The target is a DivIVA domain-containing protein from Bacillota.

Target sequence: MESKFDIKRRGYDKAQVDEYILNLTRNYERSLAAQRDRIESMKAEIAAKEKLLQEYISRKESITNSITQAVEKAKQIEYTAKVRYALEGERLAMFSSKWVRYCESMTNAVDKNLLQNAKNYVESAKKQIEEGLSADLNLGAYLGEAAEIYETEKGRLAAIKKRD

Starting binder sequence: MKSAEELFEEINEKAIEFNKLILKQLEKTLKKLEKEIKKKGKATKEEEKKKKKIEGHIKFLRKALSSGSKNIFDVLEKL

Co-folded model of the target and the binder:
Amino acid sequence: MESKFDIKRRGYDKAQVDEYILNLTRNYERSLAAQRDRIESMKAEIAAKEKLLQEYISRKESITNSITQAVEKAKQIEYTAKVRYALEGERLAMFSSKWVRYCESMTNAVDKNLLQNAKNYVESAKKQIEEGLSADLNLGAYLGEAAEIYETEKGRLAAIKKRD
Amino acid sequence: MKSAEELFEEINEKAIEFNKLILKQLEKTLKKLEKEIKKKGKATKEEEKKKKKIEGHIKFLRKALSSGSKNIFDVLEKL
Repeated sequence: MESKFDIKRRGYDKAQVDEYILNLTRNYERSLAAQRDRIESMKAEIAAKEKLLQEYISRKESITNSITQAVEKAKQIEYTAKVRYALEGERLAMFSSKWVRYCESMTNAVDKNLLQNAKNYVESAKKQIEEGLSADLNLGAYLGEAAEIYETEKGRLAAIKKRD
Repeated sequence: MKSAEELFEEINEKAIEFNKLILKQLEKTLKKLEKEIKKKGKATKEEEKKKKKIEGHIKFLRKALSSGSKNIFDVLEKL
């Protein structure tokens, strides 16, 4: 390194100043190289974490979509079941009315116990259909469980974002 | 809990069973009435009306049951 300082009688030694500057320059270069290595390591770490986060988000979205589809399918099943029970209930009501009138027309010709057993069976079947119409298929519980899973995973995702 | 189709099929089978029992009872009642009329030698207006009504029911049930395993609702639509 060429000296750029003039030698003066009250000044510093040229060789000592040149050596000091050279050492200082080398120390700064080492520090800058260490900082660059650290920055590159941190960049690699950030990139790896971003990749993992994207994988987690993608898996979470897939699970959420699957839960949403299961919830919608459960609603369709419940609706279809209720409609079927309502239609069969209407058919049974018409059947009951016609059969009761027919049985009454035969009261004096057929054993009353047999006619009463037929009437009792029809009323029992009507009650079973009415119970099916009023019975929850427990879809509320399934939907509640699905909602809890969704909120739990949403909370986990929020916690992961905060850490990063 | 039974599906709606299972319950309806069960109801239909049971109704066919009852119709067969009712037909058997009607035939028995008709034979008793005919025996009483033969014993008297002449039917009263009331006995003739009852006999004709029972015969109508027997004819209807035989026709309904002879059509095989038809849905009981199809049978009742003809009432």

All structures and binding outcomes here are computed predictions, not measurements.

## Trial 1

What verdict would you give F8M for binding the target?

Result: Favourable; predicted binding goes up. In the binder's first helix, flexible Met8 lies against target Glu88, as Phe8 did. Elsewhere, binder Ile22 gains target Val110 and binder His57 loses target Tyr102, shifts that do not clearly explain the improvement. F8M enters the working design, the baseline for subsequent mutations.

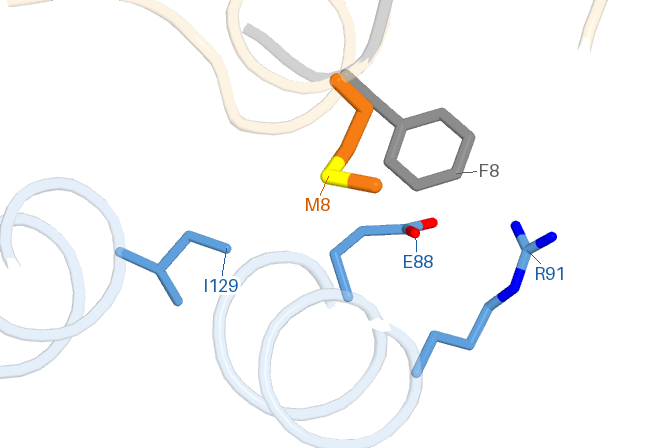
F8M near target Glu88, Arg91 and Ile129, with the old side chain gray, the new one orange and target residues blue. Dashes in these pictures mark polar contacts in a single prediction; only those that persist from model to model count as bonds in the text.

## Trial 2

With L7E+A15L+E77D, does the binder become less sticky toward the target?

Result: No, it is predicted to become far stickier. In the first helix, Leu7 rested against target Gln128 and Ile129; Glu7 keeps Ile129 and hydrogen-bonds to Tyr85 and Gln128. Ala15 reached only target Trp99, whereas Leu15 also meets Phe95 and Tyr121, plausibly filling space among these rings. In the third helix, Asp77 turns a glancing contact with target Lys98 into a salt bridge and a backbone hydrogen bond. Any of these could contribute, and all three mutations carry forward.

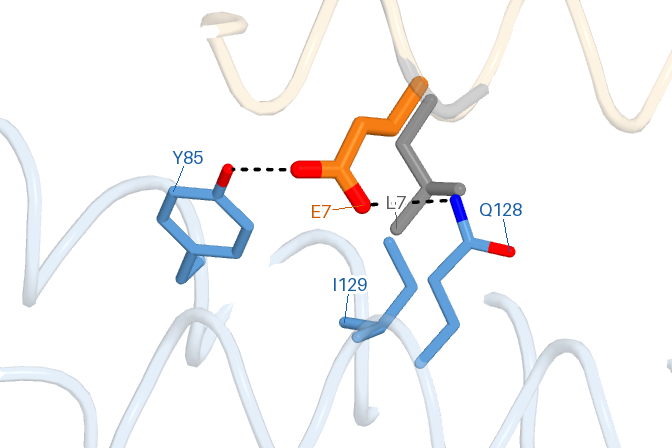
L7E beside target Tyr85, Gln128 and Ile129.

## Trial 3

Does I54A+F60L+F73Y make the binder–target association less stable?

Result: Yes, the modelled association becomes much less stable. In the second helix, Ile54 touched target Ala109 and Phe60 touched target Tyr102; their smaller replacements make no lasting contact. In the third helix, Tyr73 keeps target Leu92 and Phe95 and adds Arg91. Lost hydrophobic contact is a likely cost, though the added hydroxyl could also matter. The working design stands.

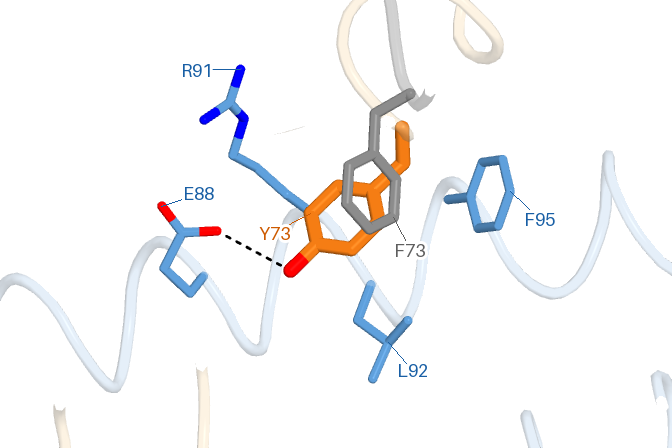
F73Y with target Glu88, Arg91, Leu92 and Phe95.

## Trial 4

Should I expect E5L+I11M+L76T to leave binding intact, or change it?

Result: Change it, for the worse, the prediction says. Leu5 gives up Glu5's salt bridge to target Arg84. Smaller, more polar Thr76 keeps target Phe95 but loses Leu76's contact with Trp99. Met11 extends Ile11's reach from target Ala125 and Ile129 to Leu92, Phe95 and Val122, so a wider reach does not guarantee a better design. None is kept.

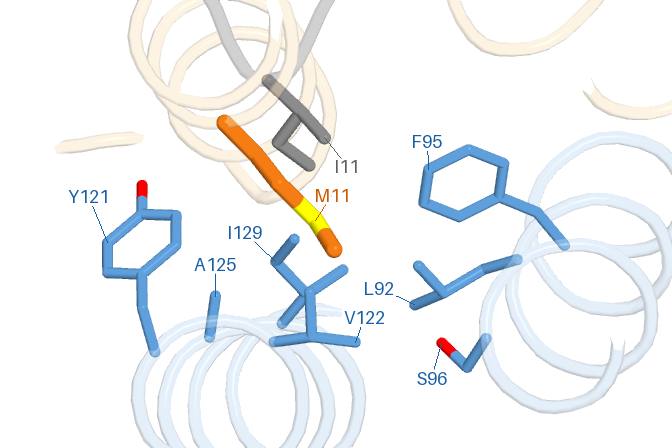
I11M among target Leu92, Phe95, Ser96, Tyr121, Val122, Ala125 and Ile129.

## Trial 5

Is binding to the target preserved in the A4I+K70P+L76F variant?

Result: Preserved and improved, as modelled. Near the start of the first helix, Ile4 adds target Glu88 and Ile129 to Ala4's contacts with Arg84 and Tyr85. Phe76 keeps target Phe95 and Trp99, adds Lys98 and Tyr102, and forms a backbone hydrogen bond with Lys98. Loop position 70 stays clear of the target as either lysine or proline. Binder Asp77 switches its salt bridge from target Lys98 to Arg91. Fuller hydrophobic packing may explain the gain, and all three mutations join the working design.

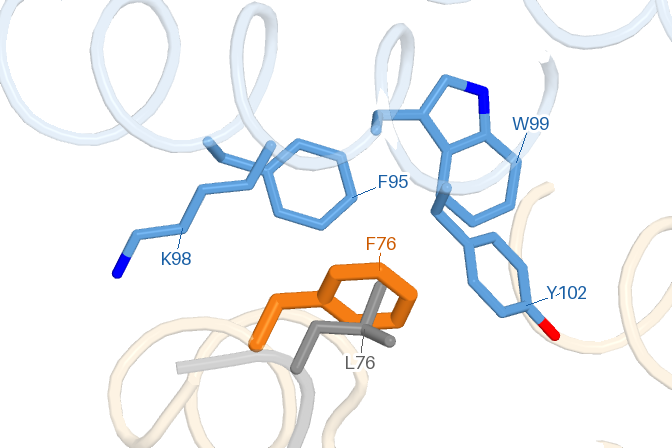
L76F against target Phe95, Lys98, Trp99 and Tyr102.

## Trial 6

What verdict would you give K50R?

Result: Neutral; predicted binding is about flat. Lys50, in the second helix, only grazes target Asn108, while Arg50 hydrogen-bonds to its backbone. A bond at the edge of the interface may be worth little because water competes for it. Lys50 stays.

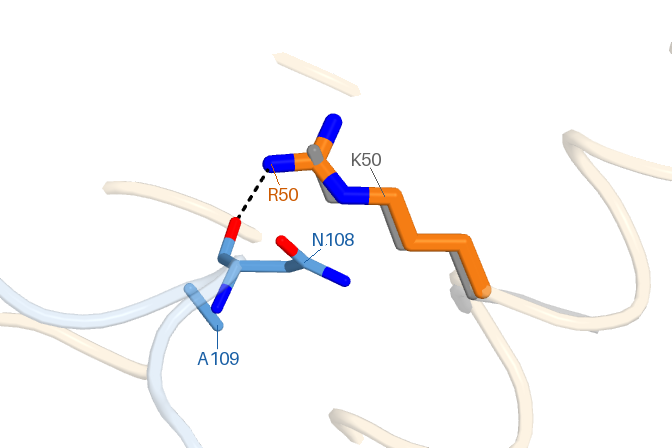
K50R near target Asn108 and Ala109.

## Trial 7

Does F18I+L61F+S69G make the binder less sticky toward the target?

Result: Yes, it is predicted to be less sticky. Phe18, midway along the first helix, spans target Trp99, Leu114, Asn117, Ala118 and Tyr121; Ile18 retains only Ala118 and Tyr121. In the second helix, Phe61 adds target Met106 to Leu61's contact with Tyr102. Loop position 69 has no stable target contact either way. Trading a flat ring for a branched chain at 18 is a plausible cause, but it is not tested alone. The set is dropped.

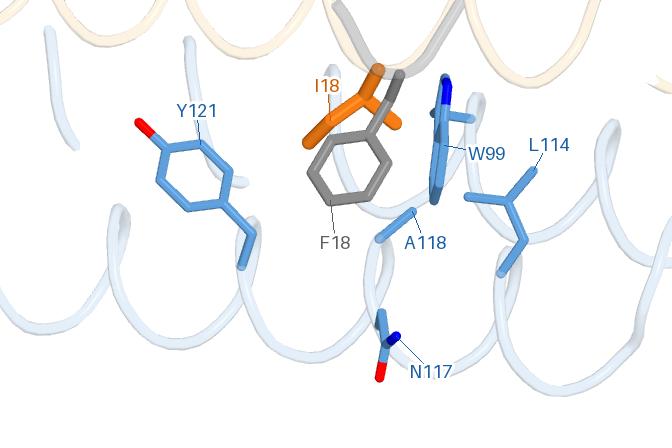
F18I with target Trp99, Leu114, Asn117, Ala118 and Tyr121.

## Trial 8

Does F18Q+L26E+F76H destabilize the association?

Result: Yes, the computed association is far less stable. The complex is too uncertain for new contacts to be read. Binder Phe18 and Phe76 both lay against target aromatic rings, and Leu26, in the first helix, covered target Met106 and Val110. Putting polar or charged groups at all these sites probably disrupts the hydrophobic interface. The working design is unchanged.

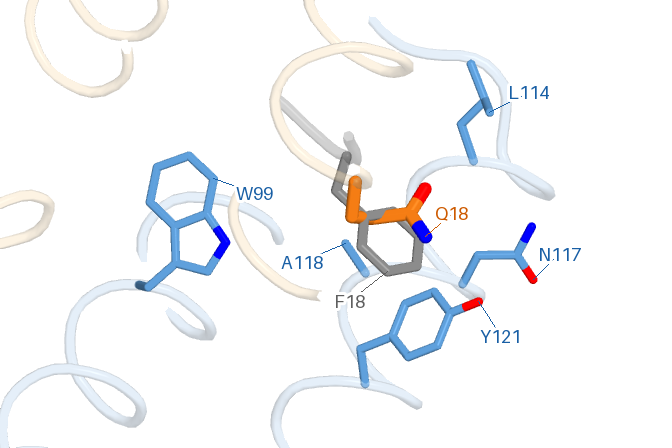
F18Q with target Trp99, Leu114, Asn117, Ala118 and Tyr121.

## Trial 9

Should I expect E5S+I11A+L15F to leave binding intact, or change it?

Result: Change it, and much for the worse in the prediction. Ser5 replaces the salt bridge to target Arg84 with a hydrogen bond. Ala11 loses target Ala125 and Ile129 and merely brushes Tyr121. Phe15 adds target Leu92 and Val122 to Leu15's contacts, while binder Glu7 loses its hold on target Tyr85 and Ile129. A gap at 11, crowding at 15 or both could be responsible. None carries forward.

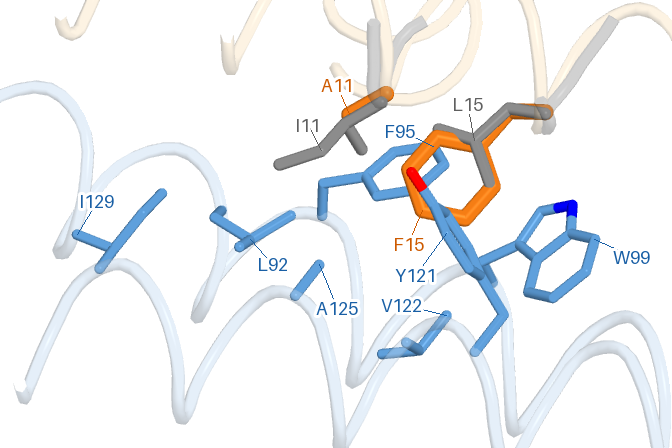
L15F and I11A among target Leu92, Phe95, Trp99, Tyr121, Val122, Ala125 and Ile129.

## Trial 10

Is binding preserved in the F76Y variant?

Result: Yes, predicted binding is essentially preserved. Tyr76 still meets target Phe95, Trp99 and Tyr102, though it loses Phe76's contacts with Lys98. The ring seems to matter more than those contacts, and the hydroxyl brings no clear benefit. Phe76 remains.

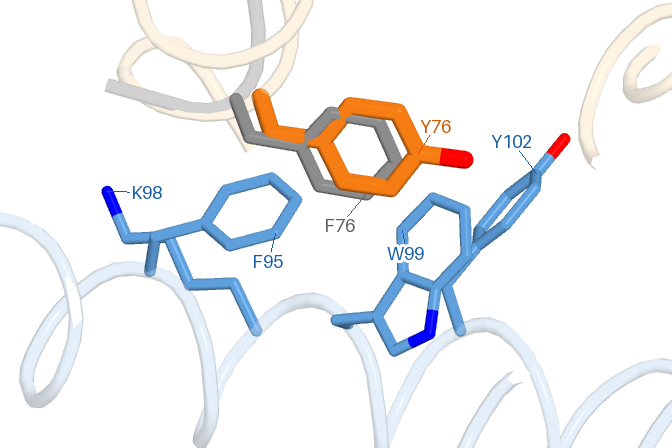
F76Y against target Phe95, Lys98, Trp99 and Tyr102.

## Trial 11

What verdict would you give I72W?

Result: Neutral; modelled binding hardly moves. In the third helix, Trp72 touches target Phe95 just as Ile72 does. The extra bulk finds no new partner, which may be why it adds nothing. The working design keeps Ile72.

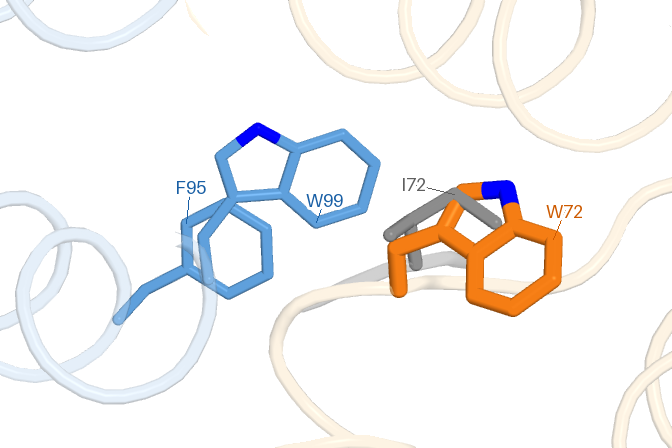
I72W near target Phe95 and Trp99.

## Trial 12

With E5Q+K14L+L79F, does the binder become less sticky?

Result: No, it is predicted to be about equally sticky. Gln5 loses the salt bridge to target Arg84, and Leu14 leans on target Tyr121 as Lys14 did. At the binder's C-terminus, Phe79 settles against target Lys98 and Tyr102, where Leu79 only skimmed Lys98. Either these changes matter little or their effects cancel. They are not adopted.

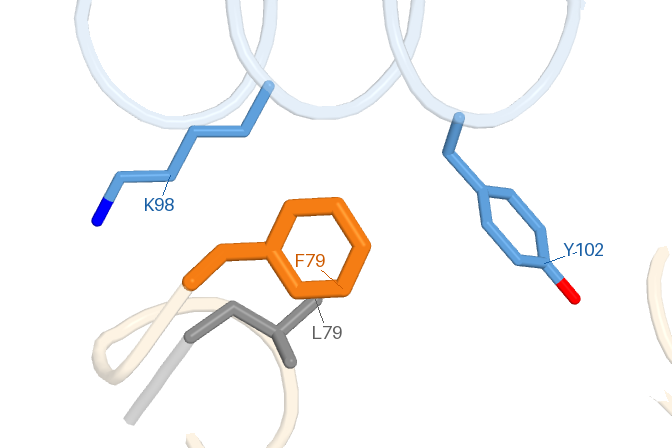
L79F beside target Lys98 and Tyr102.

## Trial 13

Does F18H make the association less stable?

Result: No, computed stability is about the same. His18 loses target Leu114 but keeps Trp99, Asn117, Ala118 and Tyr121. Histidine is polar yet flat and aromatic, unlike the isoleucine and glutamine tried earlier, which suggests that ring shape counts for more here than hydrophobicity alone. Phe18 stays.

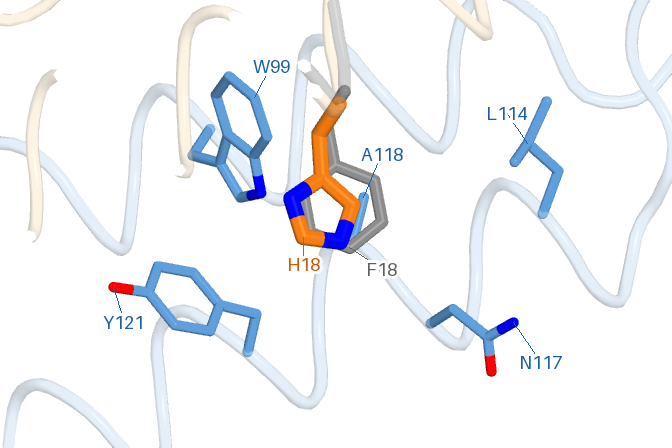
F18H with target Trp99, Leu114, Asn117, Ala118 and Tyr121.

## Trial 14

Should I expect E10K+L21I+D74E to leave binding intact, or change it?

Result: Leave it intact, according to the prediction. In the first helix, position 10 only brushes target Tyr121 with either charge, and Ile21 keeps Leu21's contact with target Leu114. In the third helix, Glu74 loses Asp74's salt bridge to target Arg91, which therefore looks dispensable. The working design stands.

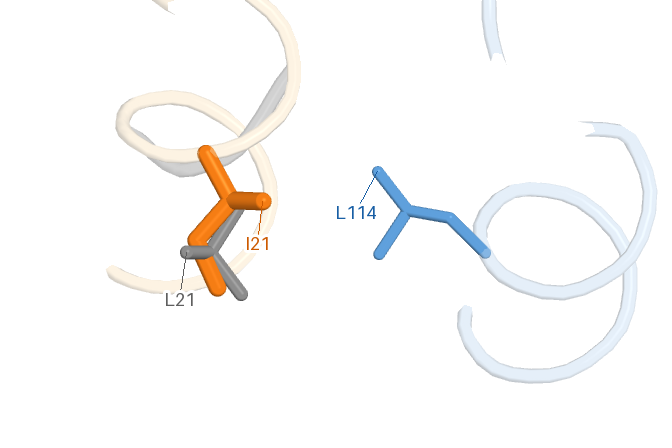
L21I beside target Leu114.

## Trial 15

Is binding preserved with F76W?

Result: Yes, it is essentially preserved as modelled. Trp76 reproduces Phe76's contacts with target Phe95, Lys98, Trp99 and Tyr102, including the backbone hydrogen bond. As with Tyr76, binder Asp77 loses its salt bridge to target Arg91 without evident cost. The site seems to accept a larger ring without rewarding it, and Phe76 is retained.

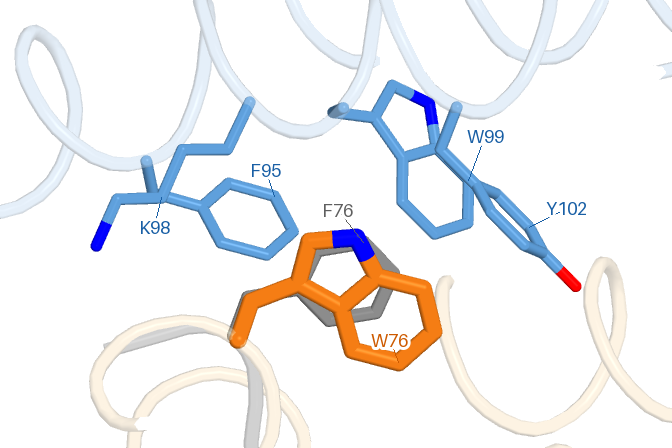
F76W against target Phe95, Lys98, Trp99 and Tyr102.

## Trial 16

What verdict would you give I4L?

Result: Neutral; predicted binding is roughly level. Leu4 keeps target Arg84, Tyr85 and Glu88 but loses Ile129, which binder Met8 now touches. These similarly sized hydrophobic side chains appear interchangeable here. Ile4 stays.

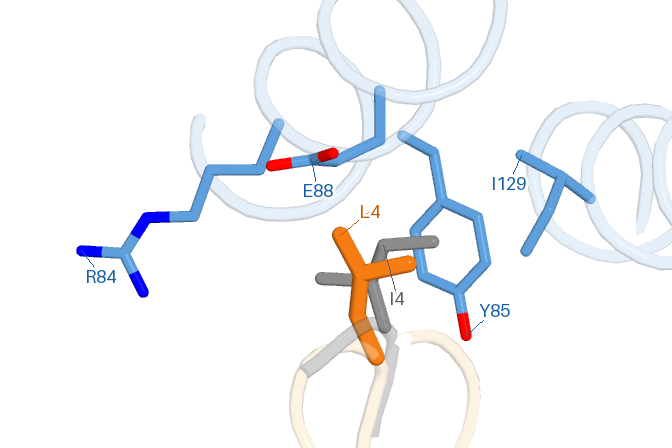
I4L with target Arg84, Tyr85, Glu88 and Ile129.

## The final design

The best design overall is the one from trial 5, carrying A4I+L7E+F8M+A15L+K70P+L76F+E77D. It is predicted to bind far better than the start, and its interface is modelled with confidence.

Final binder sequence: MKSIEEEMEEINEKLIEFNKLILKQLEKTLKKLEKEIKKKGKATKEEEKKKKKIEGHIKFLRKALSSGSPNIFDVFDKL

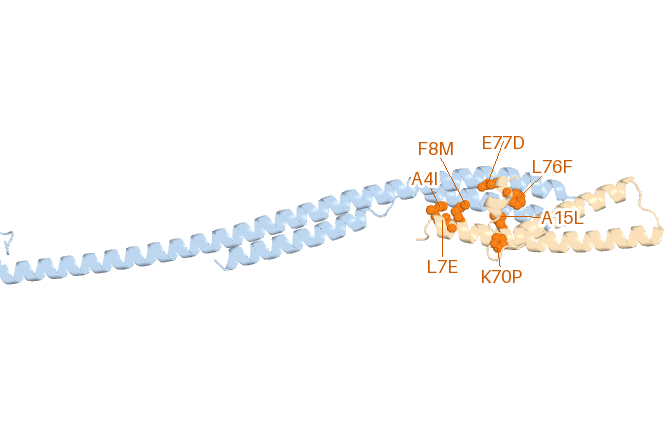
The whole final complex, with the target pale blue, the binder pale orange and side chains that differ from the start as orange spheres.

## What this target wants

The predictions favour a largely hydrophobic face built around the target's Phe95, Trp99, Tyr102 and Tyr121. Against these rings, they favour leucine at binder position 15, a flat ring at 18 (phenylalanine or histidine) and a large aromatic at 76 (phenylalanine, tyrosine or tryptophan).

Toward target Tyr85 and Ile129, the preferred binder residues are isoleucine or leucine at 4, a hydrogen-bonding glutamate at 7, methionine at 8 and isoleucine at 11. At the other end, binder Ile22, Leu26 and Ile54 cover the patch formed by target Met106, Ala109, Val110 and Leu114. Binder Phe60 and Phe73 add hydrophobic contact with target Tyr102 and Phe95, respectively.

The predictions argue against shrinking these hydrophobic side chains or making several polar at once, although that evidence comes from combined mutations and cannot single out one position. Extra bulk at 72, an added hydrogen bond at 50 and the salt bridges to target Arg91 appear to offer little.